Interviewer: The target is a peptide chain release factor domain-containing protein from Alphaproteobacteria, with this sequence: MQAETLAAIEAIKSAINLLRKHVGWDTALGRAAALEAQISSPNFWDSQENAQRVMREKTHLDQQIAAITELETQLQDQMDLIQLAEEENDTELVDEANAELARWLKSLAKNSLKACCLAKRMVITAL

The starting design is a 64-residue minibinder: SEKRAMINAVIHQLEQAESPRELLAAIKAAYKVLAEPDDDDVEELEEKLNKVIFKSIRKFKKQQ

Backbone model:
Amino acid sequence: MQAETLAAIEAIKSAINLLRKHVGWDTALGRAAALEAQISSPNFWDSQENAQRVMREKTHLDQQIAAITELETQLQDQMDLIQLAEEENDTELVDEANAELARWLKSLAKNSLKACCLAKRMVITAL
Amino acid sequence: SEKRAMINAVIHQLEQAESPRELLAAIKAAYKVLAEPDDDDVEELEEKLNKVIFKSIRKFKKQQ
Repeated sequence: MQAETLAAIEAIKSAINLLRKHVGWDTALGRAAALEAQISSPNFWDSQENAQRVMREKTHLDQQIAAITELETQLQDQMDLIQLAEEENDTELVDEANAELARWLKSLAKNSLKACCLAKRMVITAL
Repeated sequence: SEKRAMINAVIHQLEQAESPRELLAAIKAAYKVLAEPDDDDVEELEEKLNKVIFKSIRKFKKQQ
């Protein structure tokens, strides 16, 4: 695997880790479970305003978890493609896969601006 | 459109691949189709093609 490819993979891993820190990944499952417990309580619907607030918060947290999980899946998928192409000595596809990884990293830097300032700085530096 | 037809054809090729060589040939064909200029609104089909590429790779890995 080329040195430039390894650097791009590490830059994407670093960006994902910064997004995890921004979301509070270590507590994310516990926070989601606590919100679910409130939704499941016998008195949850007693206050319409509270029910809607809790459901919005749960939806937002679930979306954050899903977004980070999808990034992790996409990174693993790209690594798997490169590995398969290298194992088959398909240099044309290795070159295309590396170019796609570079385009993805650039797109991630552009789109992660809203997620975290530190994540943005780390991704931009890796470019 | 012509690009829509090419995308659907390469999705089928990906789904029929039974060897590493067949899978990589289909992936290369898919990337050539994605590189073609858009002649229609194909964004949804292009997203589907990308998902099928990696679904095919994951299926192949599970068989190992």

Where do they meet?

Designer: Along a helical surface where the target's L81, L84, A85 and L93 lie among acidic residues. From binder helix 2, L23, L24, I27 and Y31 cover that nonpolar patch, P20 meets target E88, and K28 pairs with target D90. From helix 3, F54 and I57 rest against target L81, while R58 and K61 form salt bridges with target D77 and D80. All structures and binding effects here are computed estimates, untested by experiment.

Interviewer: With that as our template, the best design so far, what does I27V/K28G/Y31L/F54L do?

Designer: It ranks far worse, and the binder can no longer be placed reliably. Three side chains touching target L81 shrink, and glycine removes the charge paired with target D90. Lost packing and a less stable helix are both plausible causes.

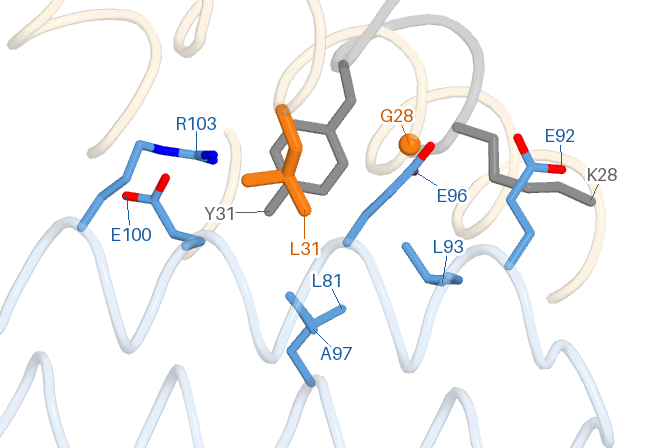
Y31L and K28G near target L81, L93 and E96, with old side chains gray, new ones orange and target residues blue. Each close-up shows one of several predicted models, with close polar atoms joined by dashes; the text counts only contacts that most of the models share.

Interviewer: And L24K/K28I, both in helix 2?

Designer: That is predicted to be strongly deleterious, leaving the docking uncertain. Binder L24 lies against target L84, A85 and L93, where burying a lysine is probably costly, and isoleucine cannot replace K28's salt bridge.

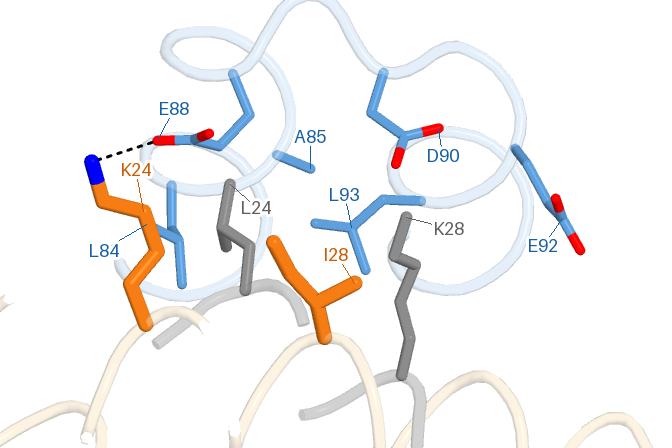
L24K and K28I beside target L84, A85, D90 and L93.

Interviewer: What about K32Y/K61E?

Designer: It is expected to reduce affinity sharply, and no trustworthy complex emerges. Binder K32 has no regular partner, but K61 pairs with target D80, so glutamate there may turn attraction into repulsion.

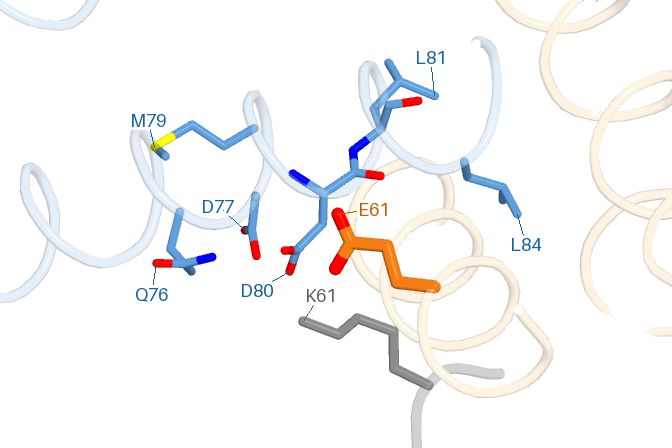
K61E overlaid on the template's pose, near target D77 and D80.

Interviewer: How does L23F/F54R/F60H/K61E fare?

Designer: Far worse, with its placement unresolved. It repeats that charge reversal, puts arginine where F54 covers target L81, and alters two residues near target L84. Their separate effects are unknown.

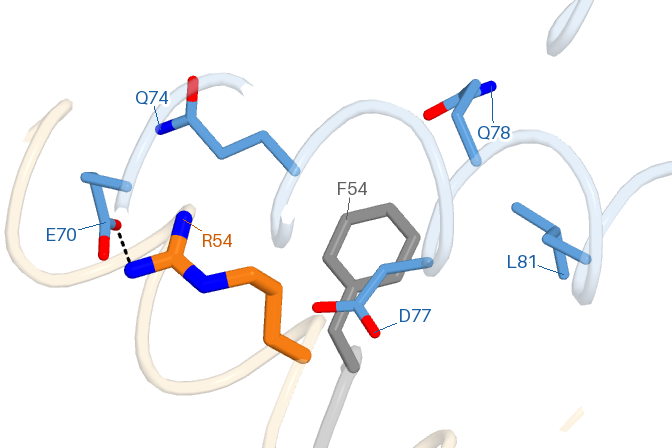
F54R among target D77, Q78 and L81.

Interviewer: What happens with P20K/K61L?

Designer: It ranks better and becomes the template. Binder K20 keeps proline's contact with target E88, adding one with L84 and a salt bridge to E87. Binder L61 gives up the bridge to target D80 but lies against D80 and Q83. Lysine plausibly suits the acidic rim, and both new residues favor helices, though neither can be credited alone.

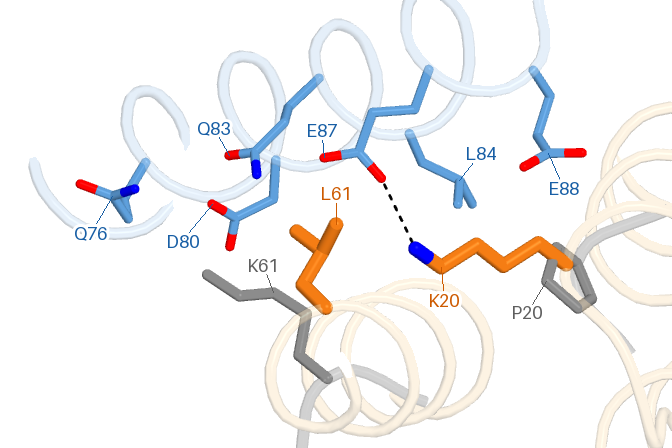
K61L and P20K with target D80, Q83, E87 and E88.

Interviewer: And R21Q/L24F/N50Q/I53K?

Designer: This is predicted to be beneficial, and all four changes join the template. Binder F24 retains leucine's contacts and extends to target D90, while Q21 drops a marginal contact with target E88. In helix 3, two previously unengaged positions now reach target E100, Q50 by a hydrogen bond and K53 by a salt bridge. Binder Y31 also hydrogen-bonds to E100, leaving target L81, and K20 loses target L84 and E87. Broader coverage and the new polar network may outweigh those losses.

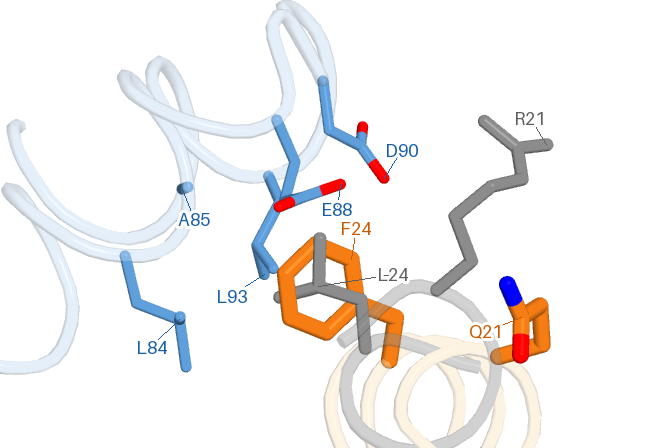
L24F and R21Q near target L84, A85, E88, D90 and L93.

Interviewer: What does K32L/F54Y do?

Designer: It ranks far worse. The binder docks differently: position 54 leaves target D77 and Q78, and the tyrosine hydrogen-bonds to target D90 and touches E92 and L93. Position 32 loses its faint contact with E92. A new hydrogen bond need not mean a better interface.

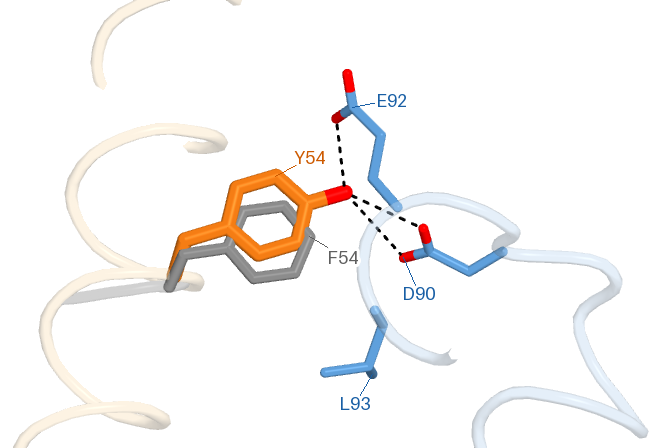
F54Y by target D90, E92 and L93, with the old binder superimposed on the new pose.

Interviewer: And E43D/E46K, in helix 3?

Designer: It is expected to reduce affinity. Neither position engages the target before or after. Elsewhere, binder Y31 loses its hydrogen bond to target E100 and F54 leaves target D77, while K32 gains a bridge to target E92. These mixed shifts offer no clear explanation.

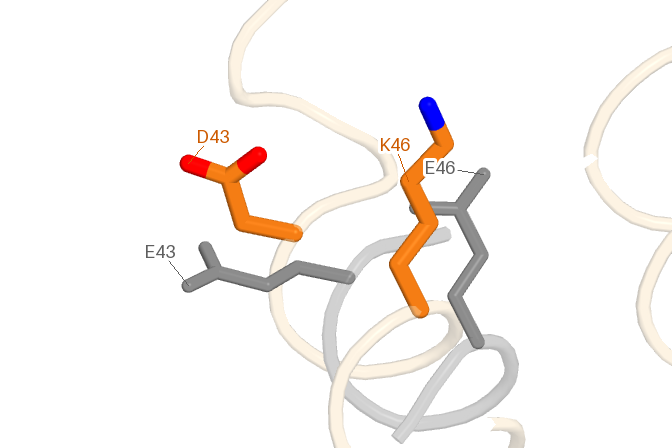
E43D and E46K, with no target residue close enough to show.

Interviewer: How about Y31K/L61D?

Designer: That variant is predicted to be strongly deleterious and has no dependable binding mode. It removes the ring lying against target L93, E96 and E100, and puts a negative charge by target D80, which probably repels it.

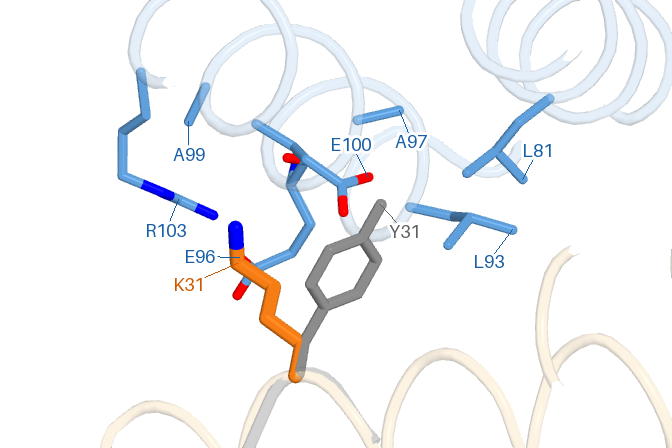
Y31K overlaid on the template's pose, near target L93, E96 and E100.

Interviewer: What about K20P/F24L/Y31R/K53I?

Designer: It is predicted to be neutral, so the template stays. Three positions revert to their starting residues, losing bridges to target E88 and E100 and narrowing the coverage at 24. In a shifted pose, binder R31 still touches target L93 and forms salt bridges with E96 and E100, which may compensate.

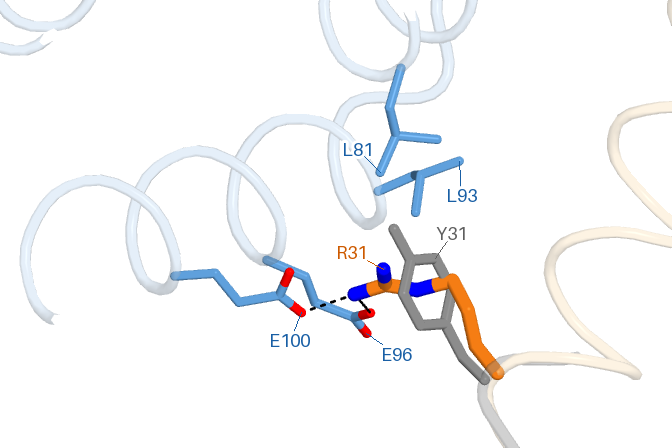
Y31R by target L93, E96 and E100, with the old binder superimposed on the new pose.

Interviewer: And I57V/K62A?

Designer: It ranks about level and is not carried forward. Binder I57 rests on target L81, whereas the shorter valine only grazes D80, L81 and L84. Position 62 has no lasting contact either way. Slightly less bulk at 57 seems tolerable.

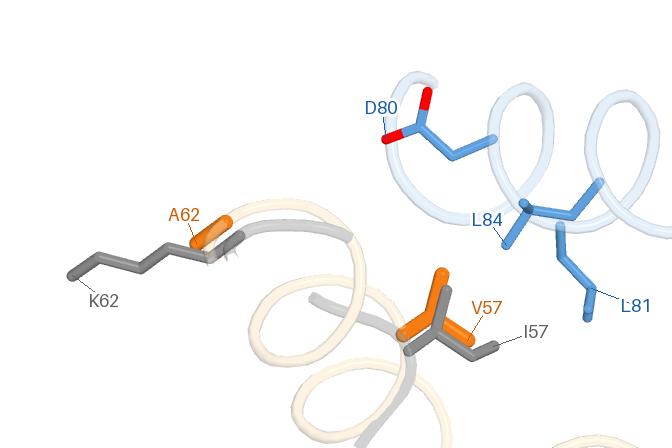
I57V and K62A with target D80, L81 and L84.

Interviewer: How does Y31F/I57V/K59E/L61K compare?

Designer: It ranks far worse, without a reliable docking. Phenylalanine lacks the hydroxyl that bonds to target E100, lysine returns beside target D80, and K59E, though outside the interface, adds negative charge against an acidic target. Since I57V is tolerated with K62A, these three are likelier causes.

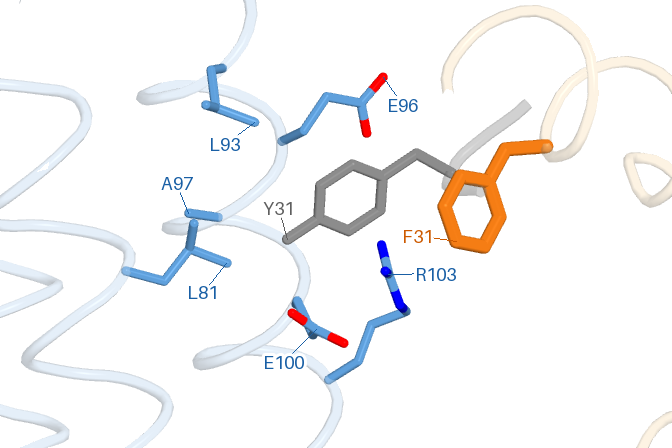
Y31F overlaid on the template's pose, near target L93, E96 and E100.

Interviewer: What comes of K20R/I27E/F54I/I57L?

Designer: A large drop in predicted affinity, and an uncertain complex. Binder I27 touches target L93, so glutamate would bring charge onto a nonpolar patch ringed by acids. The helix 3 changes may also disturb the fit against target D77, Q78 and L81.

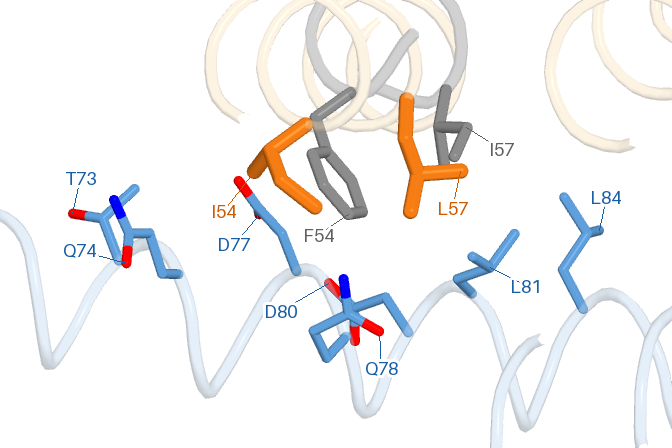
F54I and I57L beside target D77, Q78 and L81.

Interviewer: And K20N/K28H/F54Y/I57Y?

Designer: It is predicted to be strongly deleterious, with no settled placement. The template's K20 pairs with target E88, and its K28 with target D90 and E92. Asparagine and a mostly uncharged histidine are unlikely to replace those bridges, while the tyrosines may crowd the helix 3 interface.

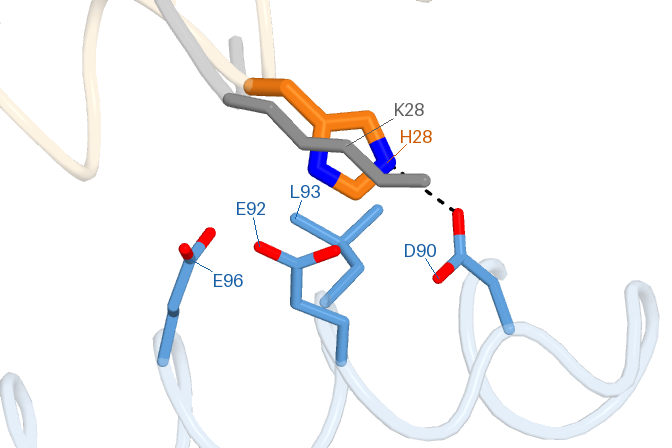
K28H near target D90, E92 and L93.

Interviewer: What about F24A/Y31F/K48E/I57V?

Designer: It ranks far worse, and its contacts cannot be assigned. Alanine removes the ring covering target L84, A85 and L93, and position 31 again loses its hydroxyl. Binder K48 has no steady partner, though reversing its charge could also matter.

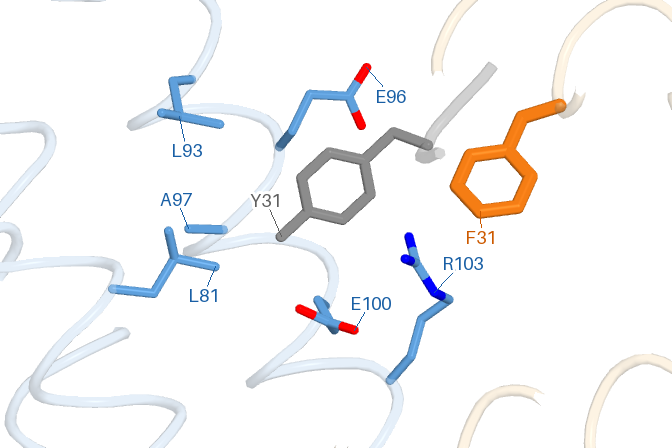
Y31F placed on the template's pose, beside target L93, A97 and E100.

Interviewer: How does K20R/K28R/K53Y/I57M do?

Designer: It is expected to reduce affinity greatly, leaving the binding mode unclear. Tyrosine cannot keep K53's bridge to target E100, but the neutral variant containing K53I loses that too. Its R31 may have covered the loss, or the arginines and methionine here may fit poorly. The contacts don't settle it.

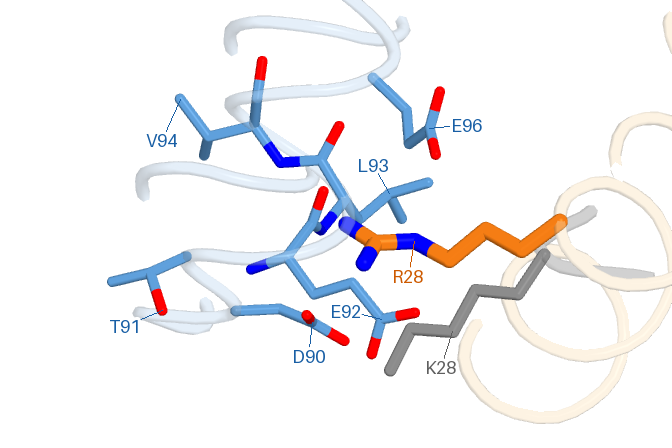
K28R overlaid on the template's pose, near target D90, E92 and L93.

Interviewer: And Q50N/I57V/F60R/L61F, all in helix 3?

Designer: That ranks far worse and yields no convincing arrangement. Asparagine may be too short to reach target E100, arginine replaces a ring resting on target L84, and phenylalanine adds bulk beside target D80. Any of these could contribute.

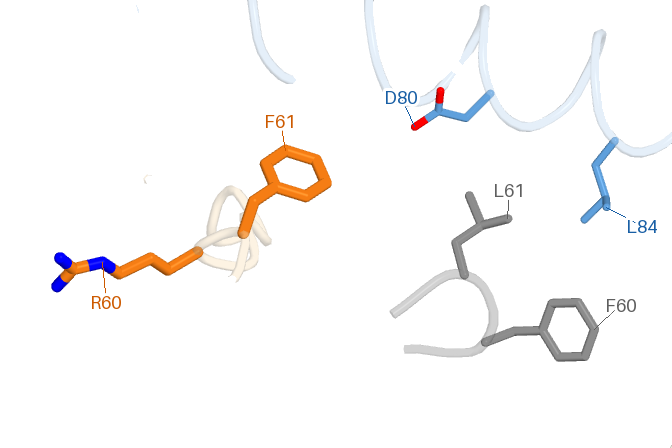
L61F and F60R overlaid on the template's pose, by target D80 and L84.

Interviewer: What does K28N/Y31H/F54W/F60D do?

Designer: It is predicted to be strongly deleterious, with the docking in doubt. It removes the charge paired with target D90 and E92, shortens the side chain reaching E100, enlarges the ring by D77, and sets an acid beside L84. The damage may well be shared.

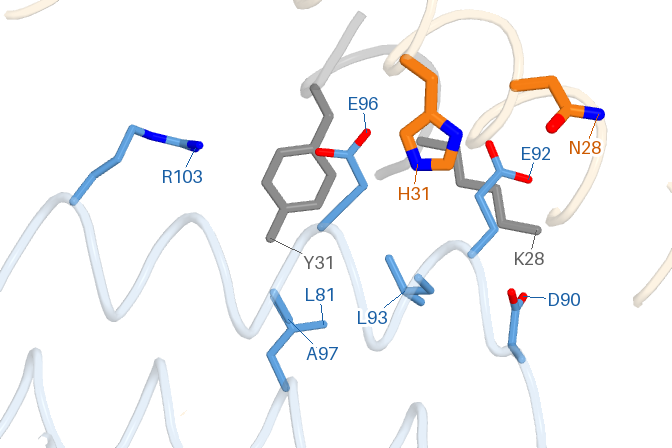
Y31H and K28N overlaid on the template's pose, near target D90, E92, L93 and E96.

Interviewer: Which design is best overall?

Designer: The one carrying P20K/R21Q/L24F/N50Q/I53K/K61L, which ranks far better than the start and has a confidently predicted interface: SEKRAMINAVIHQLEQAESKQELFAAIKAAYKVLAEPDDDDVEELEEKLQKVKFKSIRKFLKQQ

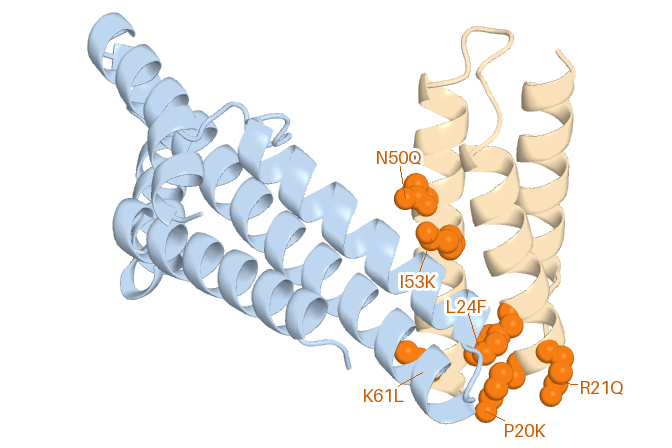
The whole final complex, with the target pale blue, the binder pale orange and side chains that differ from the start as orange spheres.

Interviewer: So what does this target want from a binder?

Designer: The predictions favor a nonpolar center bordered by partners for the target's acids. Binder F24, I27, I57 and F60 cover the target's leucine patch, with F54 against target D77 and Q78, and L61 against D80. Around them, binder K20 pairs with target E88, K28 with D90 and E92, and R58 with D77, while binder Y31, Q50 and K53 converge on target E100.

Valine at 57 appears acceptable, as does arginine at 31 in one combination, although the lysine variant suggests that positive charge there is no guarantee. The predictions disfavor variants that put charge at 24, 27 or 60, place an acid at 61, or replace K28 or F54, even with similar residues. Because every variant combines changes, these are patterns across designs, and each residue's own contribution remains an inference.